Nanobody replacements against a DUF952 domain-containing protein

The target, a eukaryotic DUF952 domain-containing protein: MAALYHLVQQSLWEATKAAGAPYKPPTYDADGFTHLTQDPALLLGVANHFYAAIAGPFLVLEIDPARLPDKVVFEPAAPVGTTPAVHADAVLFPHLYGPIPAAAVVRELAVERGGDGAFLSIQGLPQARLLAG

The starting nanobody, numbered sequentially along its chain: EVQLVESGGGVVQPGGSLRLSCAASGFTLSSYDMYWYRQAAGIERELIATILSSGSPLYVDSVKGRFTISRDNSENTMYLQMNSLRAEDTGLYYCARFELGRSLTVYWGQGTLVTVSS

Here is the predicted structure of the unmutated complex.
Amino acid sequence: MAALYHLVQQSLWEATKAAGAPYKPPTYDADGFTHLTQDPALLLGVANHFYAAIAGPFLVLEIDPARLPDKVVFEPAAPVGTTPAVHADAVLFPHLYGPIPAAAVVRELAVERGGDGAFLSIQGLPQARLLAG
Amino acid sequence: EVQLVESGGGVVQPGGSLRLSCAASGFTLSSYDMYWYRQAAGIERELIATILSSGSPLYVDSVKGRFTISRDNSENTMYLQMNSLRAEDTGLYYCARFELGRSLTVYWGQGTLVTVSS
């Protein structure tokens, strides 16, 4: 199975590893699962949409799903006010029903940000770097 | 309901130009980061340009200097001006918007086909 990805504040990830605990993202208690991304082409969009206003360095965790002890379910996002038959994309997003253990992380990929907080690139992935116009 | 409709694709010779449009409905386009992706046959979609909600454009290196992303907030439409087109620009072009609910949602249009051939 192809790798899965998760954006994380570096400080939170490092604190979790130092404590010897699996990582729960800050939204975990409200959502009931960990948001993952399968398609690495979407990661900069996710980063800029969710995290541009949060200062500080981020990482992308590259996760081997075979090393996850908890269930990963690929679930469709339910668009508000629309039917699935109208959308060209039946996009299934991975939801991990549990935290991320350090043992499941195969790479910690550095993330470049611009001076305005924009997410520009992720080291080690094929997506080309975004450049200011 | 959220909809994105791409248009403006066509067949063009190398060195030519096209202007793609992404008409948005069901939301205010300028309140969101907006994205252009392209997909050549047999290849994964790739992000090529974005216009952040602030209005700041970002481009991948392969299109920077040749493509210009812009928006017209009064028409709720994003544009991609594509100049100096090359054979490798051939593909299906999609605009996209991300949505956060309990799940990540990506709203795509149906795409508009750009063919660059001599």

All structures and effects here are computed rather than measured, with each effect resting on how a model rates the interface it predicts.

1. The first mutant carries Ser31→Asn in CDR1, Pro57→Ala in CDR2 and Ser103→Gly in CDR3, and is predicted to leave binding about unchanged. Position 31 has no steady partner either way, and Ala57 keeps the backbone hydrogen bond to target Gly133. Gly103 gives up a hydrogen bond to target His95, perhaps offset by a new backbone bond between binder Arg102 and target Ala78. The starting nanobody remains the parent.

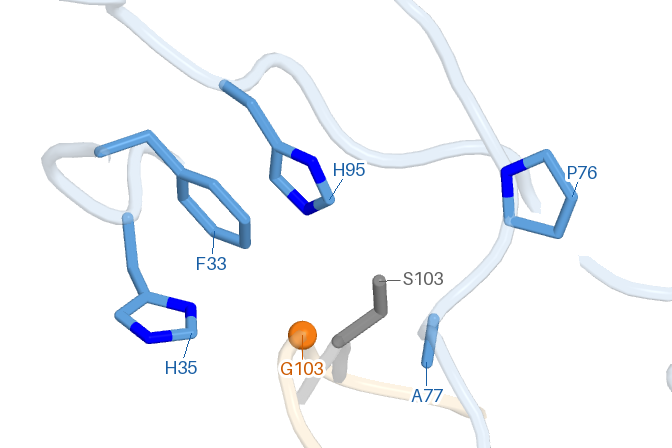
Ser103→Gly near target Ala77 and His95, with the old side chain in gray, the new residue in orange and target residues in blue. Throughout, dashed lines are the polar contacts of just the one model drawn; the text goes by what most predictions agree on, which may be fewer bonds.

2. Tyr32→Trp in CDR1, with Arg102→Pro and Thr105→Val in CDR3, is predicted to diminish binding. The parent's Arg102 hydrogen-bonds to target Asp31 and His35, and proline would remove its polar side chain while constraining the loop. That explanation is tentative, since the mutant cannot be placed reliably.

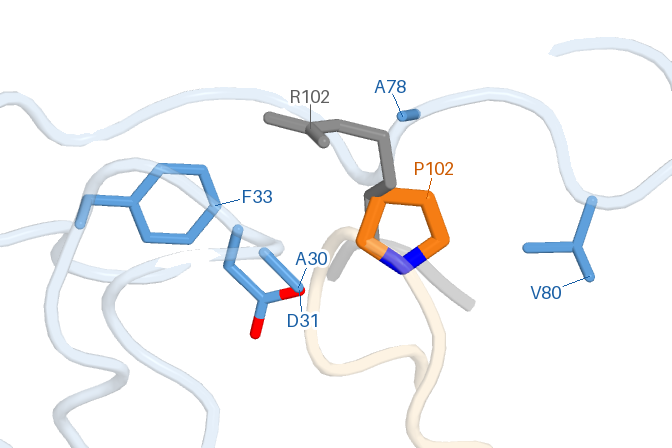
Arg102→Pro with target Asp31, Phe33 and Ala78.

3. Combining Pro57→Tyr, Leu58→Ile and Ser103→Ile is predicted to diminish binding greatly, and no dependable complex emerges. In the parent, CDR2's Leu58 rests against target Leu120, Leu130 and Ala132. Isoleucine branches closer to the backbone and might fit there poorly, but either other replacement could be responsible.

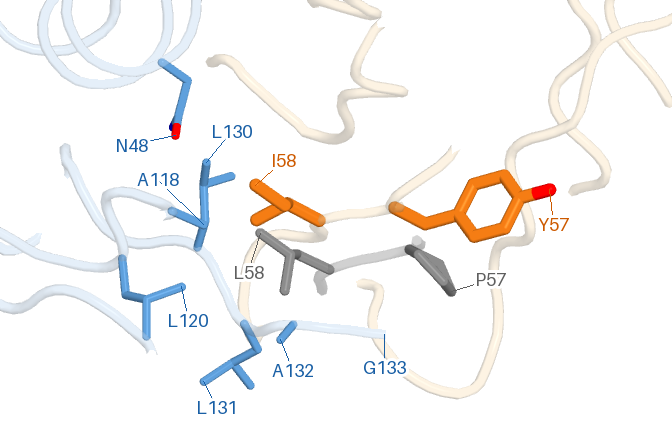
Leu58→Ile and Pro57→Tyr with target Leu120 and Leu130 through Gly133.

4. With Pro57→Leu, Leu100→Asp and Arg102→Gly, predicted binding stays about level, so the parent is kept. Leu57 and Gly102 preserve backbone bonds to target Gly133 and His35, although the bond to target Asp31 and most packing against Phe50 go. New contacts from binder Glu99 to target His49 and binder Leu104 to target His35 may compensate.

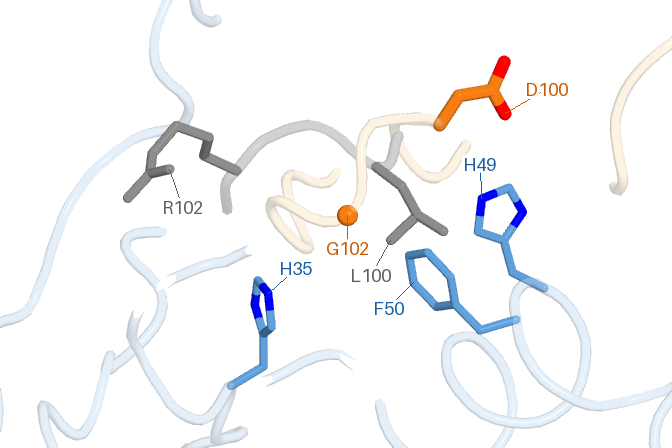
Arg102→Gly and Leu100→Asp near target His35, His49 and Phe50, with the old binder laid onto the new pose.

5. Ser56→Arg, Ser103→His and Thr105→Val together are predicted to boost binding. Where serine has no steady partner, Arg56 in CDR2 forms a salt bridge with target Asp116. His103 trades serine's hydrogen bond for packing against target Phe33 and His95, plausible neighbors for a ring, while Val105 loses contact with target Ala77. Either gain could explain the result, and all three replacements pass into the new parent.

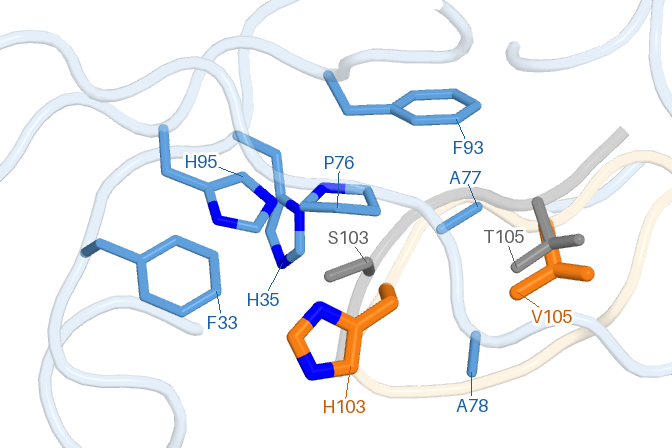
Ser103→His and Thr105→Val with target Phe33, Ala77 and His95.

6. The CDR2 set Arg56→Thr, Pro57→Leu and Tyr59→Arg is predicted to boost binding and is carried forward. Arg59 keeps the backbone bond to target Leu131 and hydrogen-bonds to the terminal Gly133, which tyrosine only leans against. Leu57 bonds as proline does. Position 56 loses its salt bridge, so that pairing appears dispensable, while another forms between framework Arg45 and target Asp39.

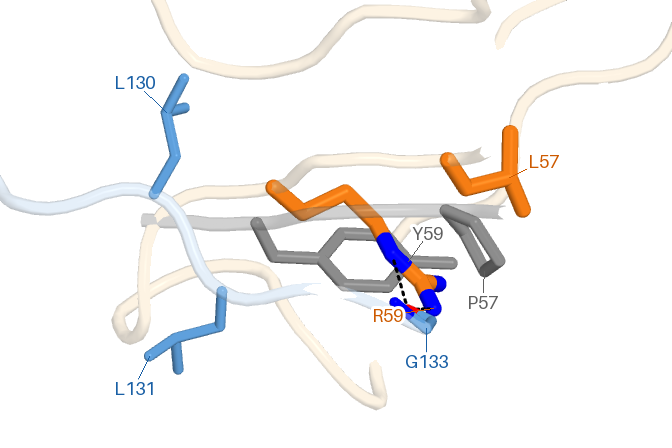
Tyr59→Arg and Pro57→Leu with target Leu130, Leu131 and Gly133.

7. A mutant with Asp33→Gln, Leu57→Met and Leu104→His is predicted to boost binding. In CDR1, the longer, neutral Gln33 bonds to the backbone of target Asn48 and lies against His49, both of which aspartate only grazes. His104 gives up leucine's contact with target Val46 but stays against Phe93, adding hydrogen bonds to target His35 and the Phe93 backbone. Both sites may reward side chains that can pack and hydrogen-bond. This mutant becomes the parent.

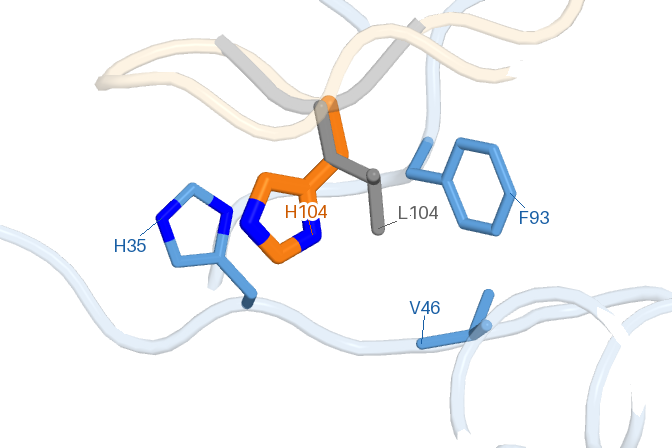
Leu104→His with target His35, Val46 and Phe93.

8. Leu29→Ile, Met57→Ala and Val106→Ile are predicted to diminish binding sharply. Position 29 stays off the interface, Ala57 keeps its backbone bond, and Ile106 adds target Leu42 to valine's contacts with Val91 and Phe93, so the local contacts do not explain the drop. The cost may be indirect, as binder Tyr35 and Ser54 lose hydrogen bonds to target His49 and Asp116, respectively.

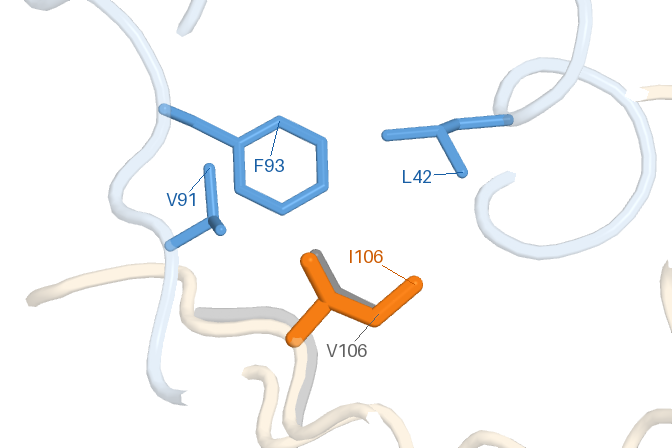
Val106→Ile with target Leu42, Val91 and Phe93.

9. Taken together, Gln33→Asp, Leu52→Ile and Val106→Ile are predicted to diminish binding greatly. Asp33 loses glutamine's hold on target Asn48 and His49, and Ile52 in CDR2 loses leucine's packing against target Asn48 and Ala118. Ile106 again reaches target Leu42, but the thinner contact around Asn48 may matter more.

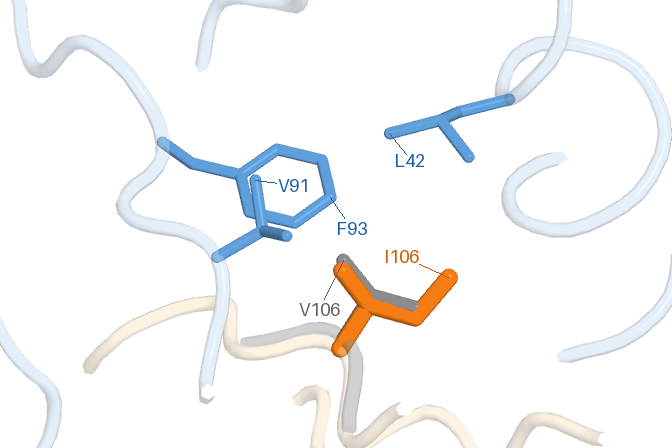
Val106→Ile beside target Leu42, Val91 and Phe93.

10. For Gln33→Asp, His104→Met and Val106→Ile, the prediction is much diminished binding. Methionine still lies against target His35 and Phe93 but makes neither of histidine's hydrogen bonds, and Asp33 again only skims target Asn48 and His49. Lost polar contacts are a likely cause, though Ile106, shared with the previous two mutants, is also suspect.

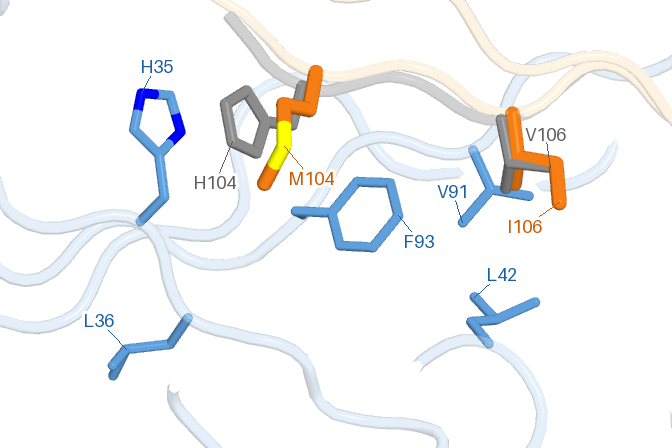
His104→Met and Val106→Ile with target His35, Leu42, Val91 and Phe93.

11. Leu52→Ile, Arg59→Tyr and His104→Met are predicted to diminish binding steeply. Ile52 keeps target Asn48 but loses Ala118, Tyr59 touches target Gly133 without bonding to it, and Met104 gains target Val46 while losing the bonds to His35 and Phe93. Nonpolar contact seems a poor substitute for these hydrogen bonds.

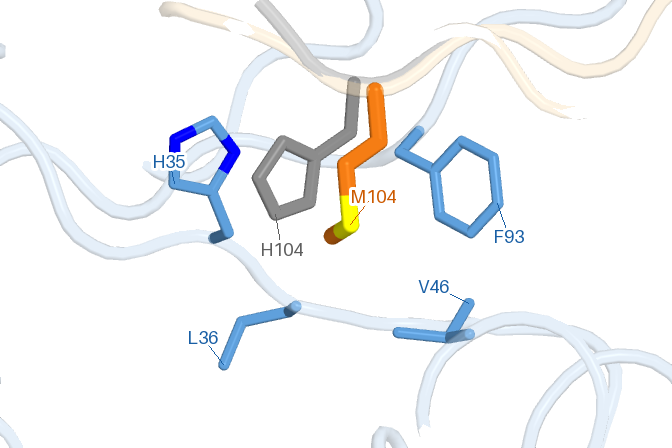
His104→Met with target His35, Val46 and Phe93.

12. Introducing Leu52→Asn, Leu58→His and Phe98→Trp is predicted to diminish binding greatly. His58 adds target Leu120 and Leu131, and Trp98 in CDR3 adds target Phe50, but the nanobody shifts. Asn52 has no steady partner, and binder Gln33, Tyr35 and Ser54 lose hydrogen bonds. The new rings may win their contacts by displacing the rest of the interface.

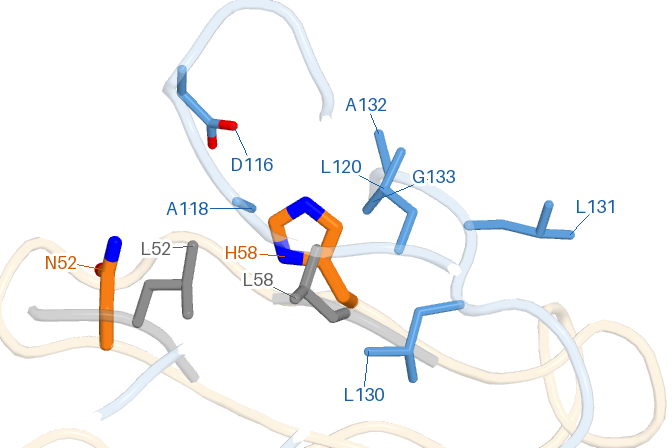
Leu58→His and Leu52→Asn with target Asp116, Ala118, Leu120 and Leu130.

13. With Tyr35→Gly, Phe98→Ile and His104→Thr, predicted binding is greatly diminished, and the mutant has no reliable placement. The parent's Tyr35 and Phe98 both cover the target helix at Gly45 and His49, while His104 reaches target His35. Smaller side chains would probably leave these surfaces poorly covered.

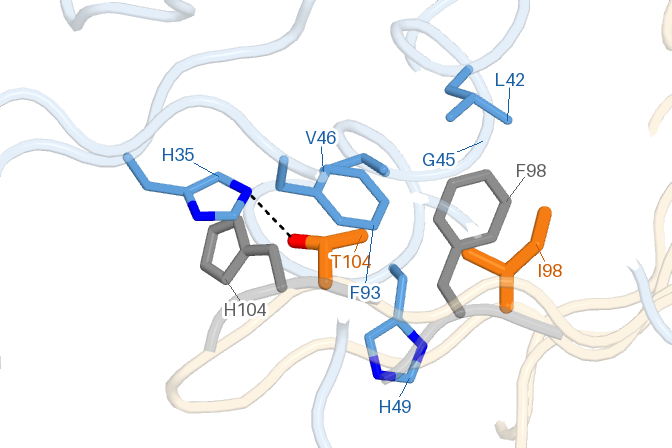
Phe98→Ile and His104→Thr with target His35, Gly45, His49 and Phe93.

14. The combination of Leu52→Ile, Leu58→Trp and Val106→Tyr is predicted to diminish binding severely. In the parent, Leu58 fits among target Ala118, Leu130 and Ala132, and Val106 against target Val91 and Phe93. Large aromatics may crowd these sites, though the modelled complex is too uncertain to show it.

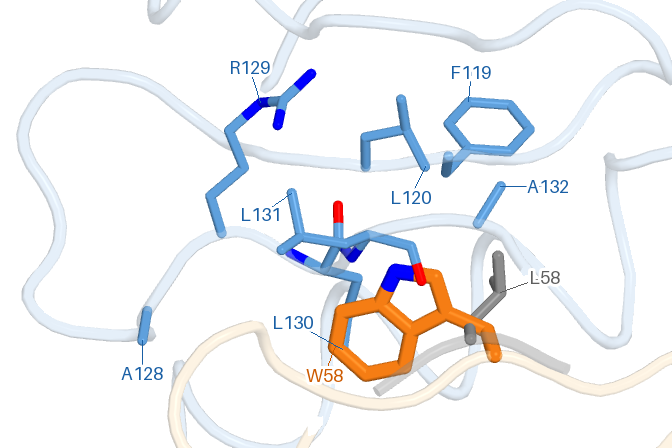
Leu58→Trp near target Leu120, Leu130 and Ala132, with the mutant laid onto the parent's pose.

15. Tyr35→Gly, Phe98→Asp and Val106→Met are predicted to diminish binding greatly, leaving no trustworthy arrangement to inspect. Judging from the parent, Gly35 strips a ring from the target helix, and Asp98 puts a charge against target Leu42, Val46 and Phe93, where burying it should be costly.

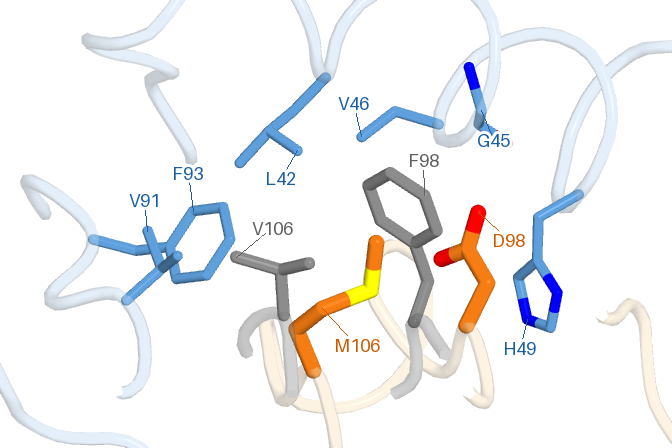
Phe98→Asp and Val106→Met with target Leu42, Val46, Val91 and Phe93.

16. A mutant carrying Arg59→Tyr, His103→Tyr and His104→Leu is predicted to diminish binding sharply. Tyr103 keeps target Phe33 and His95 and adds Ala77, while Leu104 settles against target Val46, Phe50 and Phe93. However, the hydrogen bonds from position 104 and from Arg59's side chain disappear, as in mutant 11, which again suggests that packing cannot replace them.

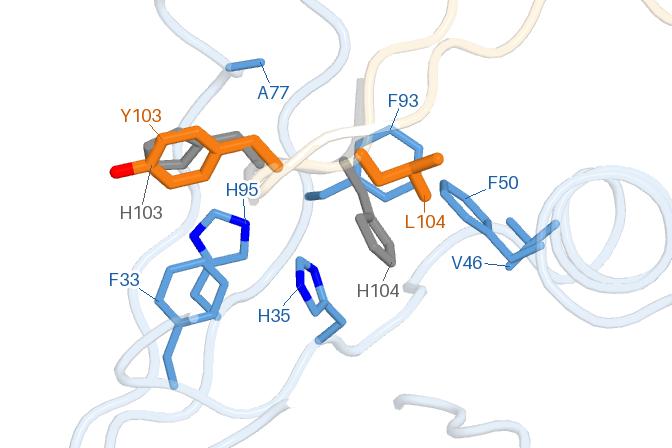
His104→Leu and His103→Tyr with target Phe33, His35, Phe93 and His95.

17. Together, Tyr35→Ile, Leu100→Val and Tyr107→Ser are predicted to diminish binding. Lacking tyrosine's hydroxyl, Ile35 loses the bonds to the backbone of target Gly45 and His49. The shorter Val100 keeps target His49 but misses Val46 and Phe50, and Ser107 leaves target Ala90. Any of these losses could contribute.

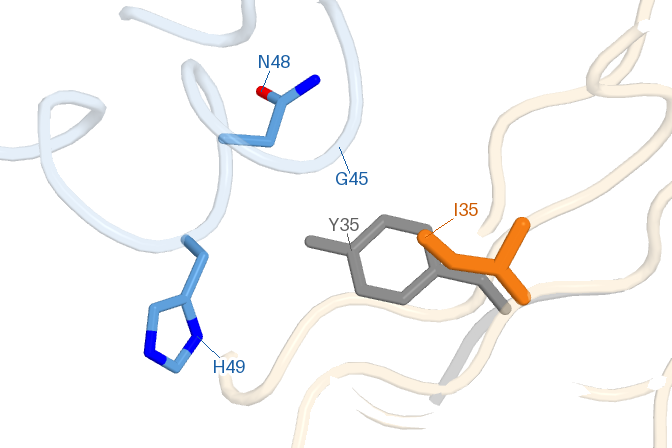
Tyr35→Ile with target Gly45, Asn48 and His49.

18. Thr56→Phe, Val105→Met and Tyr107→His are predicted to diminish binding greatly. Phe56 still touches target Ala132 but cannot supply threonine's hydrogen bond to Asp116. Met105 moves from target Ala90 to Leu92, and His107 leaves Ala90 without finding another partner. Binder Tyr35 also loses its bond to target His49, suggesting that the disturbance spreads.

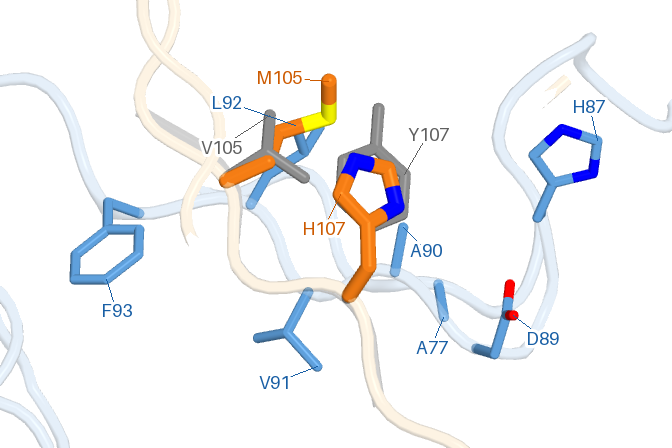
Val105→Met and Tyr107→His with target Asp89, Ala90 and Leu92.

The best design overall is mutant 7, which has a confidently modelled interface and is predicted to bind far better than the start. It differs by Asp33→Gln, Ser56→Thr, Pro57→Met, Tyr59→Arg, Ser103→His, Leu104→His and Thr105→Val.

Its sequence: EVQLVESGGGVVQPGGSLRLSCAASGFTLSSYQMYWYRQAAGIERELIATILSSGTMLRVDSVKGRFTISRDNSENTMYLQMNSLRAEDTGLYYCARFELGRHHVVYWGQGTLVTVSS

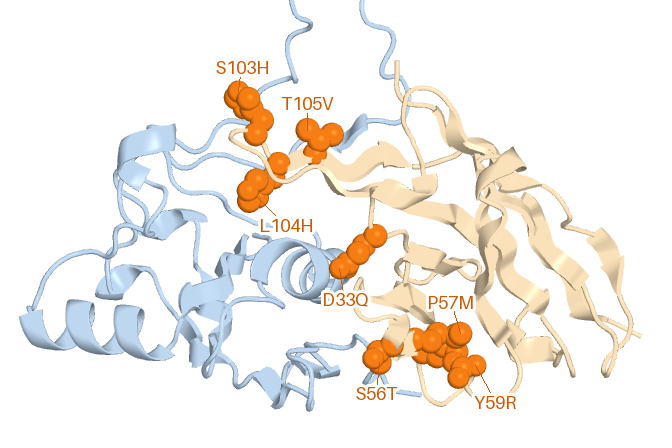
The whole final complex, with the target pale blue, the binder pale orange and side chains that differ from the start as orange spheres.

Because the replacements come in groups, preferences at single positions are inferences. Along the target surface from Leu42 to Phe50, the predictions favor hydrophobic cover from binder Phe98 and Leu100, with Gln33 and Tyr35 hydrogen-bonding to the target backbone. Framework Tyr37, Leu47 and Trp108 also pack here but are untested. In CDR3, the predictions favor a ring at 103 against target Phe33 and His95, a histidine at 104 that both packs and bonds at target His35 and Phe93, and a compact valine at 106 beside target Val91.

Toward the target's C-terminus, they favor leucines at binder 52 and 58, small hydroxyl side chains at 54 and 56 facing target Asp116, and arginine at 59 bonding to target Gly133. Binder position 57 works through its backbone and appears more permissive. The changes to avoid are shrinking binder Tyr35 or Phe98, burying a charge at 98, enlarging 58 or 106, and trading hydrogen bonds at 33, 56, 59 or 104 for looser or purely nonpolar contact.